Tuning a nanobody against an S-protein homolog

The nanobody covers a patch of neighboring strands and adjoining loops on its target, an S-protein homolog from the Solanoideae. The patch mixes aromatic rings, aliphatic side chains, charged groups and exposed backbone. Every structure and outcome here reflects how a structure prediction model sees the interface, and none comes from a lab measurement.

Target sequence: MFALDLALVKSFEMHIVDALPNGASPLTIRCLDKDHDLGTQRINVSEEYKFTSPGGTLYTCYFYWNGNHKIFNVNDEQVGGCDSECYWKVQEDGFYFARRKDDRFGKLYPWN

Starting nanobody: QVQLQESGGGLVQAGGSLRLSCTASGRTSSIKIMGWFRQAPGKEREFVATVILILDITDYADSVKGRFTISRDNAKNTVYLQMNSLKPEDTAVYYCAAGKEGSVSRAEDYSYWGQGTQVTVSS

The predicted pose of the binder on its target:
């Protein structure tokens, strides 16, 4: 039944938070799936980029900050997955994930 | 599986300009970053400029900011380096490089390299 789990079509709300050090330059983000390109966003420290997905697809997000570029799927079931919501905190040393805003965040990727 | 070909190098007097080109061929869908490094005799290869393709973000080494401009033609899988106000210390072999992610200024994060084109700036 693994293919049916991958085909789950539940919607989710994605939250990407700039948790870089105070005074850091803006974080650049572009997220897209096979059908939707959400465009380029630039956010400052403590700001949040939020978007919703109707479900059923992987969103690949492209991140840039301070000479570093990182690419990954933000709703990948194999590394965490989303229920109704997902939270990413982007920090100086990498990318931290939780399913709920008040959960403990775990580091899933470094910048490099 | 990706080939990079530079062109446009040559000899120029200090204060002059040159435009380098780099065309990617092969499996270019794997390329997310394209940029330029240079290596002067007896020195380590150093970062010059890069563009992150999907984000349309450019970045430059401090030594070339304001004088060099990287640009691209996506239809031709080509990036350009416009080099203005050239100085003798810009003399080097210029290498095109392409990669996916990582530090844009770190050569080891680039997977594909051209053979280089010589730029010589005389006083």
């Amino acid at each position: 039944m693994f293919a049916l789990d991958l085909a789950l079509v539940k919607s989710f709300e994605m939250h990407i938070v700039d948790a870089l050090p105070n005074g850091a330059s803006p974080l650049t983000i572009r997220c897209l799936d096979k059908d939707h390109d959400l465009g380029t966003q630039r956010i400052n420290v403590s700001e949040e980029y939020k978007f919703t997905s109707p479900g059923g697809t992987l969103y690949t997000c492209y991140f840039y900050w301070n000479g570093n570029h990182k690419i990954f799927n933000v709703n990948d079931e194999q590394v965490g997955g989303c229920d109704s919501e997902c939270y990413w905190k982007v920090q100086e040393d990498g990318f931290y994930f939780a399913r709920r805003k008040d959960d403990r965040f775990g580091k899933l990727y470094p910048w490099n | 599986q990706v080939q990079l070909q530079e062109s446009g190098g040559g000899l120029v007097q200090a204060g002059g300009s040159l435009r380098l080109s780099c065309t990617a061929s092969g499996r270019t869908s794997s390329i997310k970053i394209m940029g330029w490094f240079r290596q002067a005799p007896g020195k380590e290869r150093e970062f010059v400029a890069t563009v992150i393709l999907i984000l349309d973000i450019t970045d430059y080494a401090d030594s070339v900011k304001g004088r060099f401009t990287i640009s691209r033609d996506n239809a031709k899988n080509t990036v350009y380096l416009q080099m203005n106000s050239l100085k003798p210390e810009d003399t080097a072999v210029y290498y095109c490089a392409a990669g996916k992610e990582g530090s844009v200024s770190r050569a080891e994060d680039y997977s594909y390299w051209g053979q280089g084109t010589q730029v010589t700036v005389s006083s």

Residues are numbered sequentially along each chain, without an antibody numbering scheme. At the start, the binder's CDR2 lies over the target's Thr28, Arg30, Tyr62 and Tyr64. CDR3 runs along the target's Gly67 to Ile71, and CDR1 touches the target's His69 and Ile71. Each round makes swaps in the binder and compares the result with the baseline, the best design so far.

What happens with L55F+I57K+V104L, spread over CDR2 and CDR3? Predicted affinity falls sharply. In the baseline, the binder's Leu55 rests against the target's Thr28, Arg30 and Tyr62, and its Ile57 against Thr28 and Tyr64. Its Val104 shares a backbone hydrogen bond with the target's Gly67. The variant cannot be placed reliably, so its contacts are unknown. Larger side chains may crowd these sites, but no single swap can be blamed.

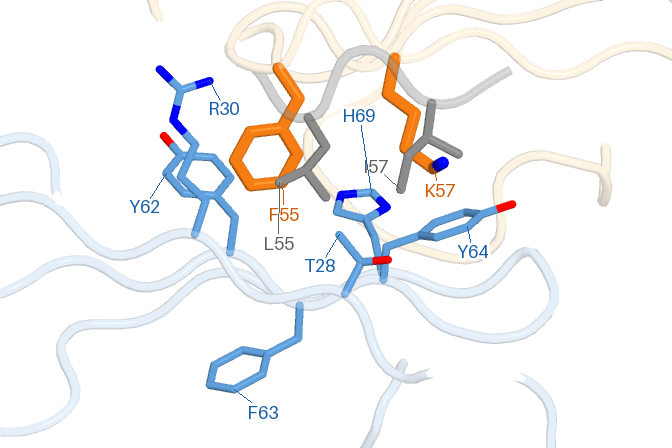
L55F and I57K near the target's Thr28, Arg30, Tyr62 and Tyr64, with old side chains in gray, new ones in orange and target residues in blue. The close-ups each come from a single predicted structure, whose polar contacts are dashed; only those that persist from model to model count as bonds in the text.

How does G102T, in CDR3, fare? It is predicted to impair binding severely. The binder's Gly102 forms a backbone-to-backbone hydrogen bond with the target's His69, and with threonine no dependable binding pose emerges. Glycine takes up little room and allows unusual backbone angles. Either property could be what lets the loop approach so closely.

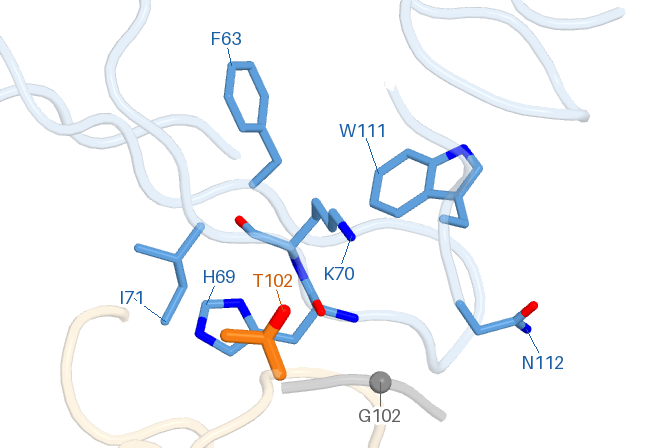
G102T laid onto the earlier design's pose, with the target's His69, Lys70 and Ile71.

What does L55S do in CDR2? It is expected to hurt a great deal, and the complex becomes uncertain. Serine is short and polar, so it probably cannot replace the nonpolar surface that leucine presents to the target's Thr28, Tyr62 and the stalk of Arg30. Because this swap comes alone, it marks position 55 as sensitive.

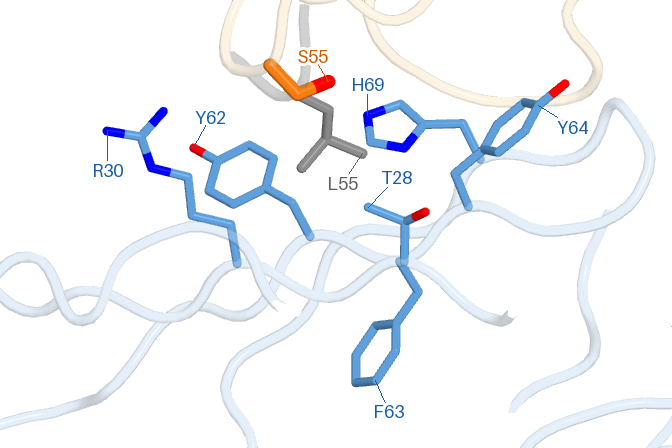
L55S laid onto the earlier design's pose, with the target's Thr28, Arg30, Tyr62 and Tyr64.

What comes of D59H+E101I+G102W? The combination is predicted to be very harmful, and it yields no trustworthy pose. In the baseline, the binder's Asp59 hydrogen-bonds to the target's Tyr64, while its Glu101 forms a salt bridge with Lys70 and a hydrogen bond to the backbone of Ile71. An isoleucine side chain can make neither of the glutamate's bonds. Still, losing Gly102 might suffice to explain the result, as the threonine variant suggests.

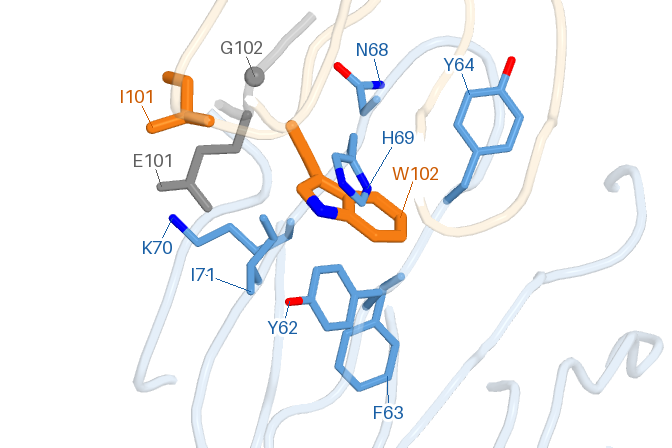
G102W and E101I laid onto the earlier design's pose, with the target's His69, Lys70 and Ile71.

Where does I54M, in CDR2, lead? Predicted affinity rises, and this design becomes the baseline. Like the isoleucine, the binder's Met54 hydrogen-bonds through its backbone to the target's Arg30 and touches the target's Leu32 and Tyr62, though it no longer lies snugly against Arg30. Meanwhile, the binder's Lys32 gains contact with the target's Tyr62, and its Leu55 with Tyr64. A flexible, unbranched side chain may let its neighbors settle better onto the tyrosines.

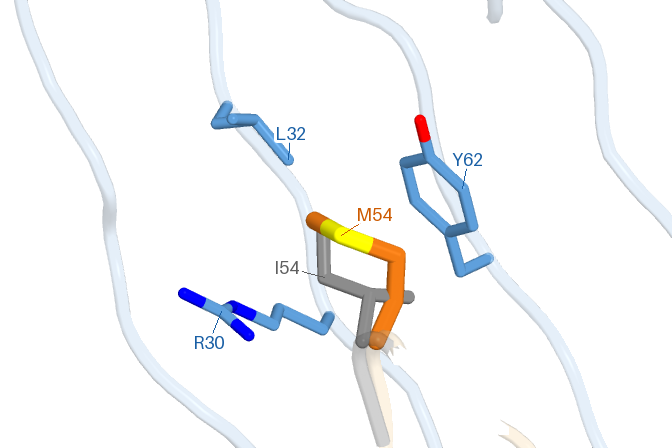
I54M with the target's Arg30, Leu32 and Tyr62.

How does the new baseline take I33N+I57Y+G102T, a swap in each CDR? Binding is predicted to be heavily impaired, with no credible placement on the target. The swaps alter the binder's Ile33, which leans on the target's His69, its Ile57 beside Thr28 and Tyr64, and its Gly102. Since G102T alone had a similar effect earlier, this round says little about the other two.

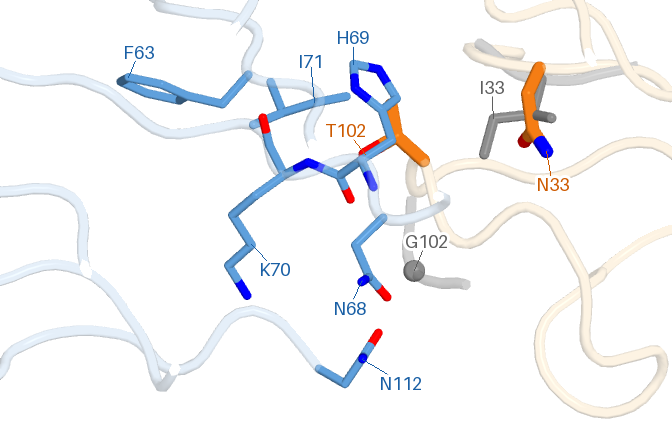
G102T and I33N laid onto the earlier design's pose, with the target's Asn68, His69, Lys70 and Ile71.

What about K32D+K100R+S103R, in CDR1 and CDR3? Together they are predicted to improve binding, and all three join Met54 in the baseline. The binder's Asp32 keeps the lysine's contacts with the target's Tyr62 and Ile71 and adds a hydrogen bond to His69. Its Arg100 sits against Ile71, as the lysine did.

At binder position 103, serine had only a backbone hydrogen bond to the target's Asn112. Arginine keeps it, lies along Gly67, and hydrogen-bonds to Asn68 and the backbone of Asn66. Elsewhere, the binder's Glu101 gains contact with the target's His69 as its Leu55 loses that contact, and Met54 leaves the target's Leu32. The added polar bonds are a plausible source of the gain, but this round cannot divide the credit.

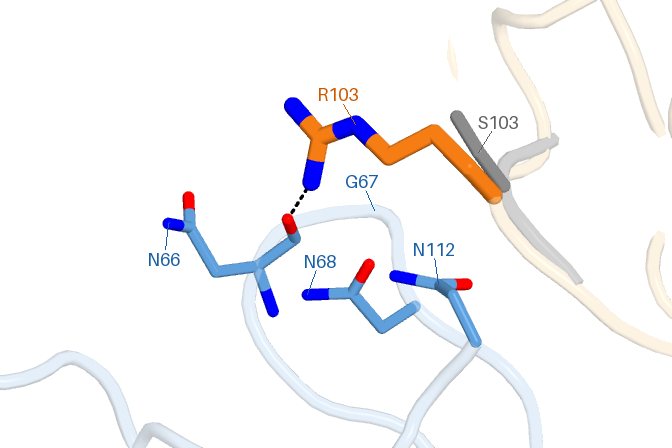
S103R with the target's Asn66, Gly67, Asn68 and Asn112.

How does I52V+D59M+R103F compare? Predicted affinity falls. The binder's Val52 still meets the target's Tyr64 and His69, and Met59 only grazes Tyr64 and Gly67, as Asp59 does in this baseline. The binder's Phe103 rests on the target's Asn68 and Asn112 without any of the arginine's hydrogen bonds. An aromatic ring may suit that polar area poorly, though the smaller valine or the methionine could also contribute.

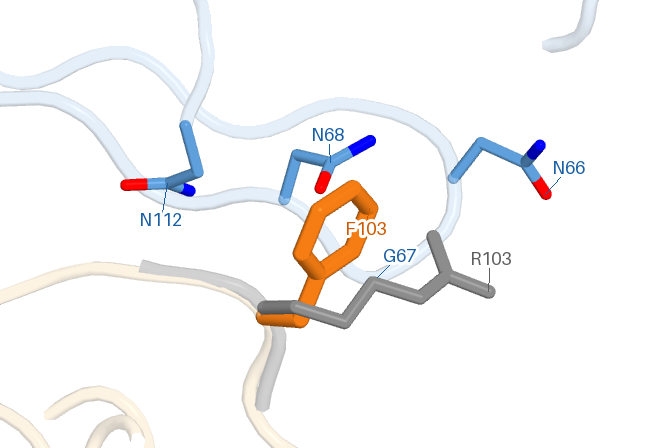
R103F with the target's Asn66, Gly67, Asn68 and Asn112.

What follows from D32Q+I52W+I57Q, in CDR1 and CDR2? This set is expected to hurt badly. The binder's Trp52 reaches beyond the target's Tyr64 and His69 to Tyr62, Phe63 and Ile71. However, Gln32 loses the target's Tyr62 and the hydrogen bond to His69, keeping only Ile71, and Gln57 keeps Tyr64 but loses Thr28. The bulky ring may displace its neighbors, although the swaps cannot be separated. A residue that touches more of the target does not guarantee a better design.

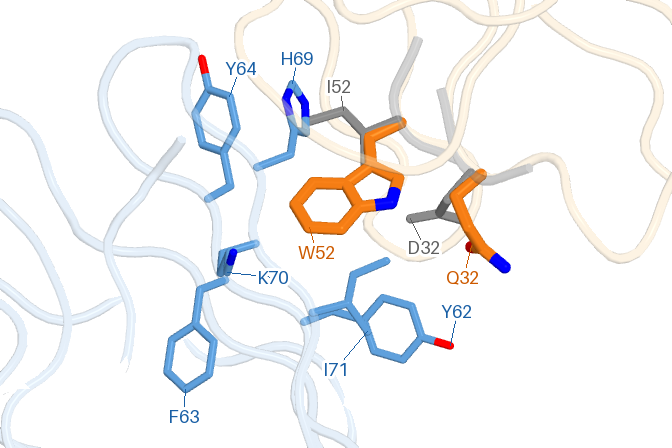
I52W and D32Q with the target's Tyr62, Phe63, Tyr64, His69 and Ile71.

What is the effect of R103K? It is predicted to be harmless but brings no gain, so arginine stays. The binder's Lys103 keeps the backbone hydrogen bond to the target's Asn112 and gives up the contacts with Asn66, Gly67 and Asn68. The binder's Arg106 now touches Asn112. The hydrogen bonds from the Arg103 side chain appear dispensable.

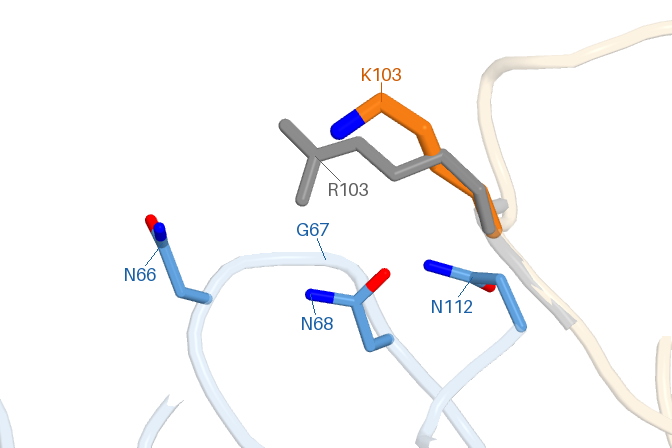
R103K with the target's Asn66, Gly67, Asn68 and Asn112.

And R103Q, which removes the charge? Predicted affinity holds about level. The binder's Gln103 retains contact with the target's Gly67 and the backbone bond to Asn112, so a positive charge seems unnecessary here. Arginine, lysine and glutamine are all polar and all preserve that backbone bond, which the phenylalanine variant lacked.

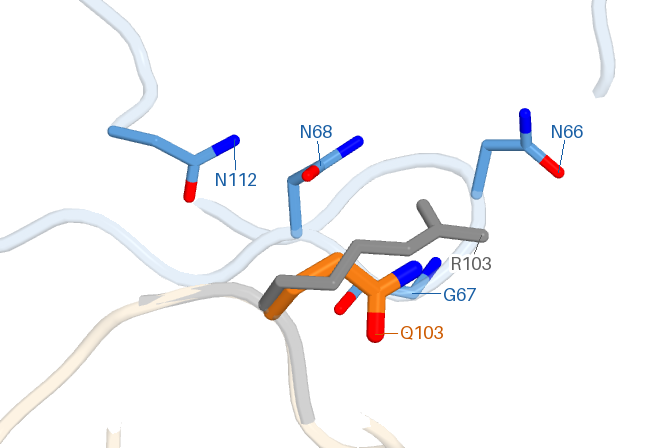
R103Q with the target's Asn66, Gly67, Asn68 and Asn112.

How does I33S play out in CDR1? It is expected neither to help nor to hurt. The binder's Ile33 lay against the target's His69, whereas serine makes no lasting contact. Elsewhere, the binder's Leu55 reaches the target's Phe63, Asp59 hydrogen-bonds to Tyr64, and the Arg100 backbone bonds to His69. These may compensate, or the isoleucine may simply contribute little.

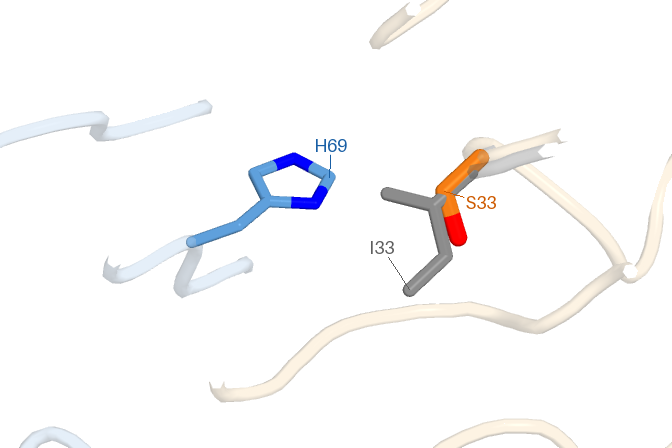
I33S with the target's His69.

What does G102Y bring? Predicted affinity drops steeply, and the binder's position can no longer be determined reliably. Both a modest threonine and a large tyrosine have now proved costly as lone swaps. This supports the inference that the backbone pairing with the target's His69 depends on glycine's small size or flexibility.

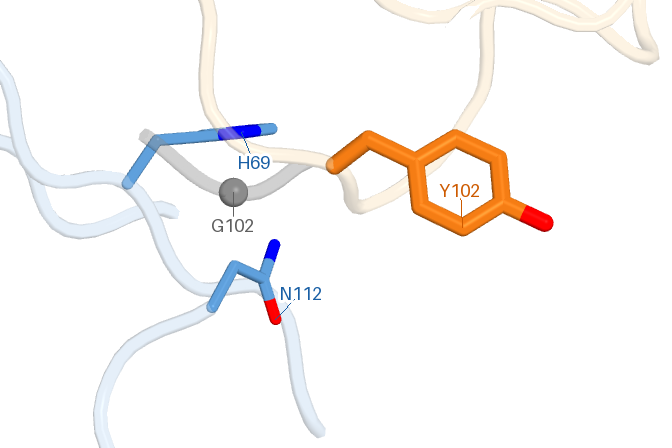
G102Y with the target's His69 and Asn112.

What about D109N, farther along CDR3? Predicted affinity is essentially unchanged. Acid and amide alike only brush the target's Asn112, so this charge seems to matter little. The binder's Asp59 gains a hydrogen bond to the target's Tyr64, while the salt bridge from its Glu101 to Lys70 disappears without an evident net cost.

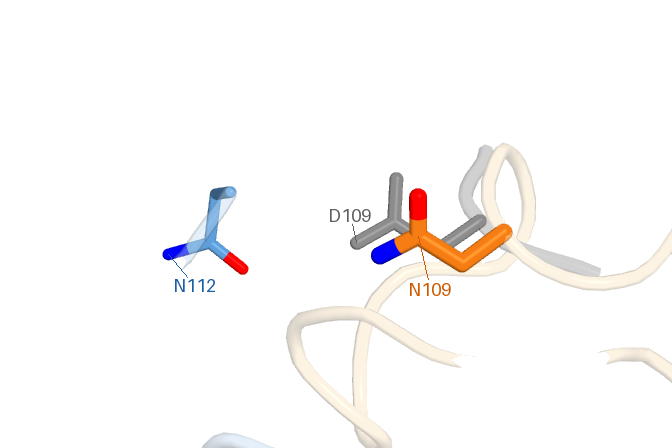
D109N with the target's Asn112.

How do the conservative swaps D32N+L55I+I57L fare? They are predicted to impair binding. The binder's Asn32 and Leu57 keep the contacts of the residues they replace. Its Ile55 holds on to the target's Arg30 and Tyr64 but loses Thr28 and Tyr62, and regained contacts at the binder's Met54 and Asp59 do not rescue the design. Branching closer to the backbone may fit position 55 less well, although the lost charge at position 32 and the reshaped side chain at 57 remain possible causes.

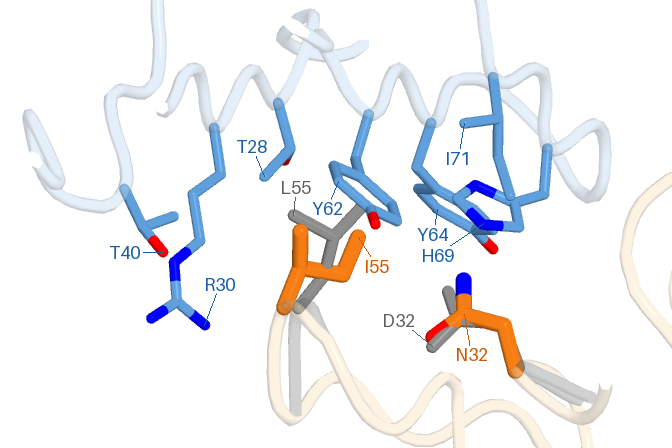
L55I and D32N with the target's Thr28, Arg30, Tyr62, Tyr64, His69 and Ile71.

What does I57P do to CDR2? It is predicted to be harmful. The binder's Pro57 still touches the target's Tyr64 but no longer reaches Thr28. Elsewhere, the binder's Leu55 picks up the target's Phe63, and the Glu101 salt bridge to Lys70 is lost. Proline's short reach and constrained backbone are plausible reasons for the decline.

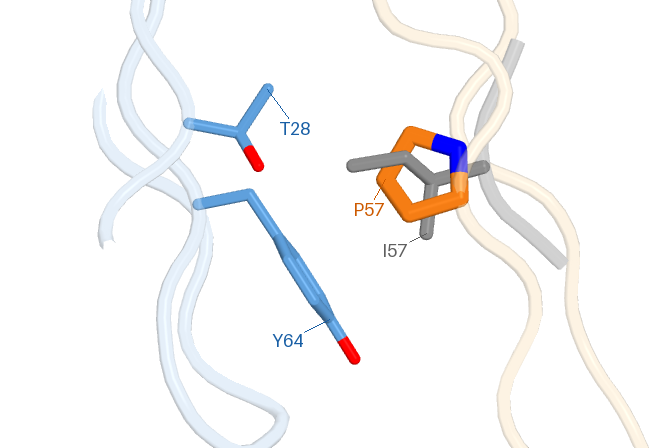
I57P with the target's Thr28 and Tyr64.

How does R100T turn out in CDR3? The swap is predicted to be neutral. The binder's Arg100 lay against the target's Ile71, whereas threonine only skims His69 and Ile71. The binder's Asp59 again bonds to the target's Tyr64. Neither length nor charge appears essential at position 100.

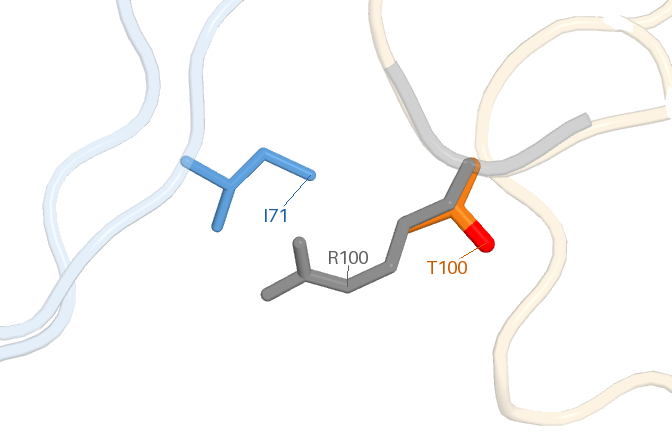
R100T with the target's Ile71.

What happens when I57E puts an acid into CDR2? Predicted affinity stays about where it was. The binder's Glu57 keeps contact with the target's Thr28 and Tyr64, adding a hydrogen bond to Thr28 and a salt bridge to Arg42. The cost of partly burying a charge may offset those gains. As with proline, the binder's Glu101 loses its salt bridge, so reaching the target's Thr28 or keeping a freer backbone is the likelier distinction between the two variants.

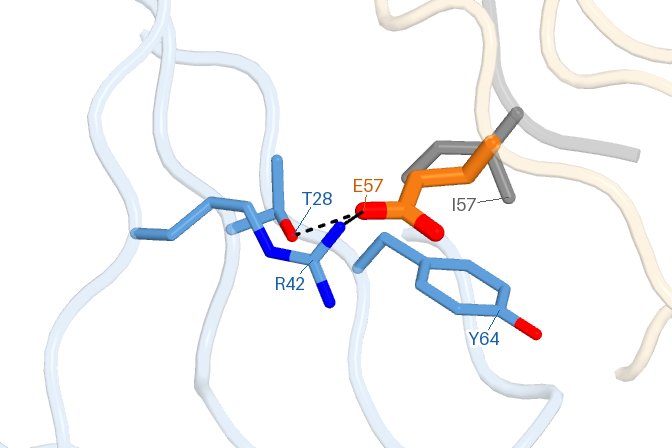
I57E with the target's Thr28, Arg42 and Tyr64.

What comes of R100K, a return to the starting residue? It is expected to make no real difference, and the baseline stands. Lysine rests against the target's Ile71 just as arginine does. The gain from K32D+K100R+S103R therefore probably comes from binder position 32, position 103 or both.

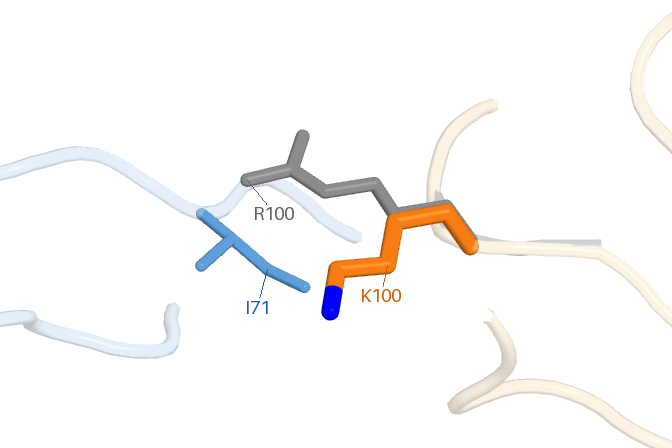
R100K with the target's Ile71.

The best design overall carries K32D+I54M+K100R+S103R. Its interface is modelled with confidence, and its predicted binding is far better than that of the starting nanobody.

Final nanobody: QVQLQESGGGLVQAGGSLRLSCTASGRTSSIDIMGWFRQAPGKEREFVATVILMLDITDYADSVKGRFTISRDNAKNTVYLQMNSLKPEDTAVYYCAAGREGRVSRAEDYSYWGQGTQVTVSS

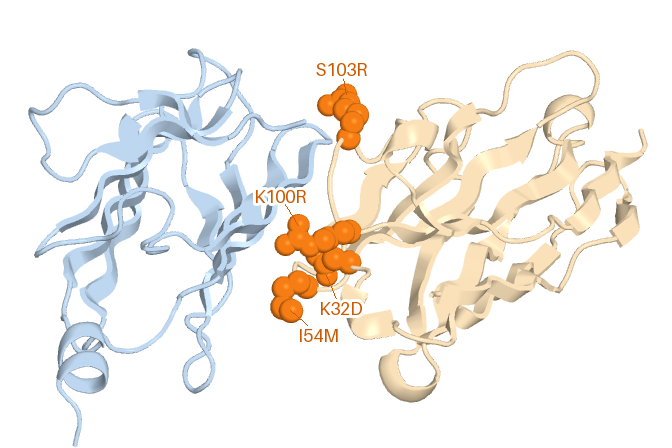
The whole final complex, with the target in pale blue, the binder in pale orange and the side chains that differ from the start as orange spheres.

For this target, the predictions favor a nonpolar CDR2 surface over the target's Thr28, Arg30, Tyr62 and Tyr64. On the binder, that means methionine at 54, leucine at 55, and a side chain at 57 that spans Thr28 and Tyr64, as isoleucine and glutamate both do. Isoleucine is the safest choice at 52, although its alternatives were tried only in combinations.

They also favor a CDR3 that pairs closely with the target's backbone, through the binder's Gly102 at His69, Val104 at Gly67 and Glu101 at Ile71. Aspartate at binder position 32, bonded to the target's His69, is worth keeping, though its contribution was never isolated. Position 103 accepts long polar side chains, charged or not, and positions 33, 100 and 109 tolerate the swaps tried singly.

Above all, the predictions argue against replacing the binder's Gly102 or shrinking Leu55 to serine. They also disfavor proline at 57 and, less certainly, tryptophan at 52, isoleucine at 55 and phenylalanine at 103.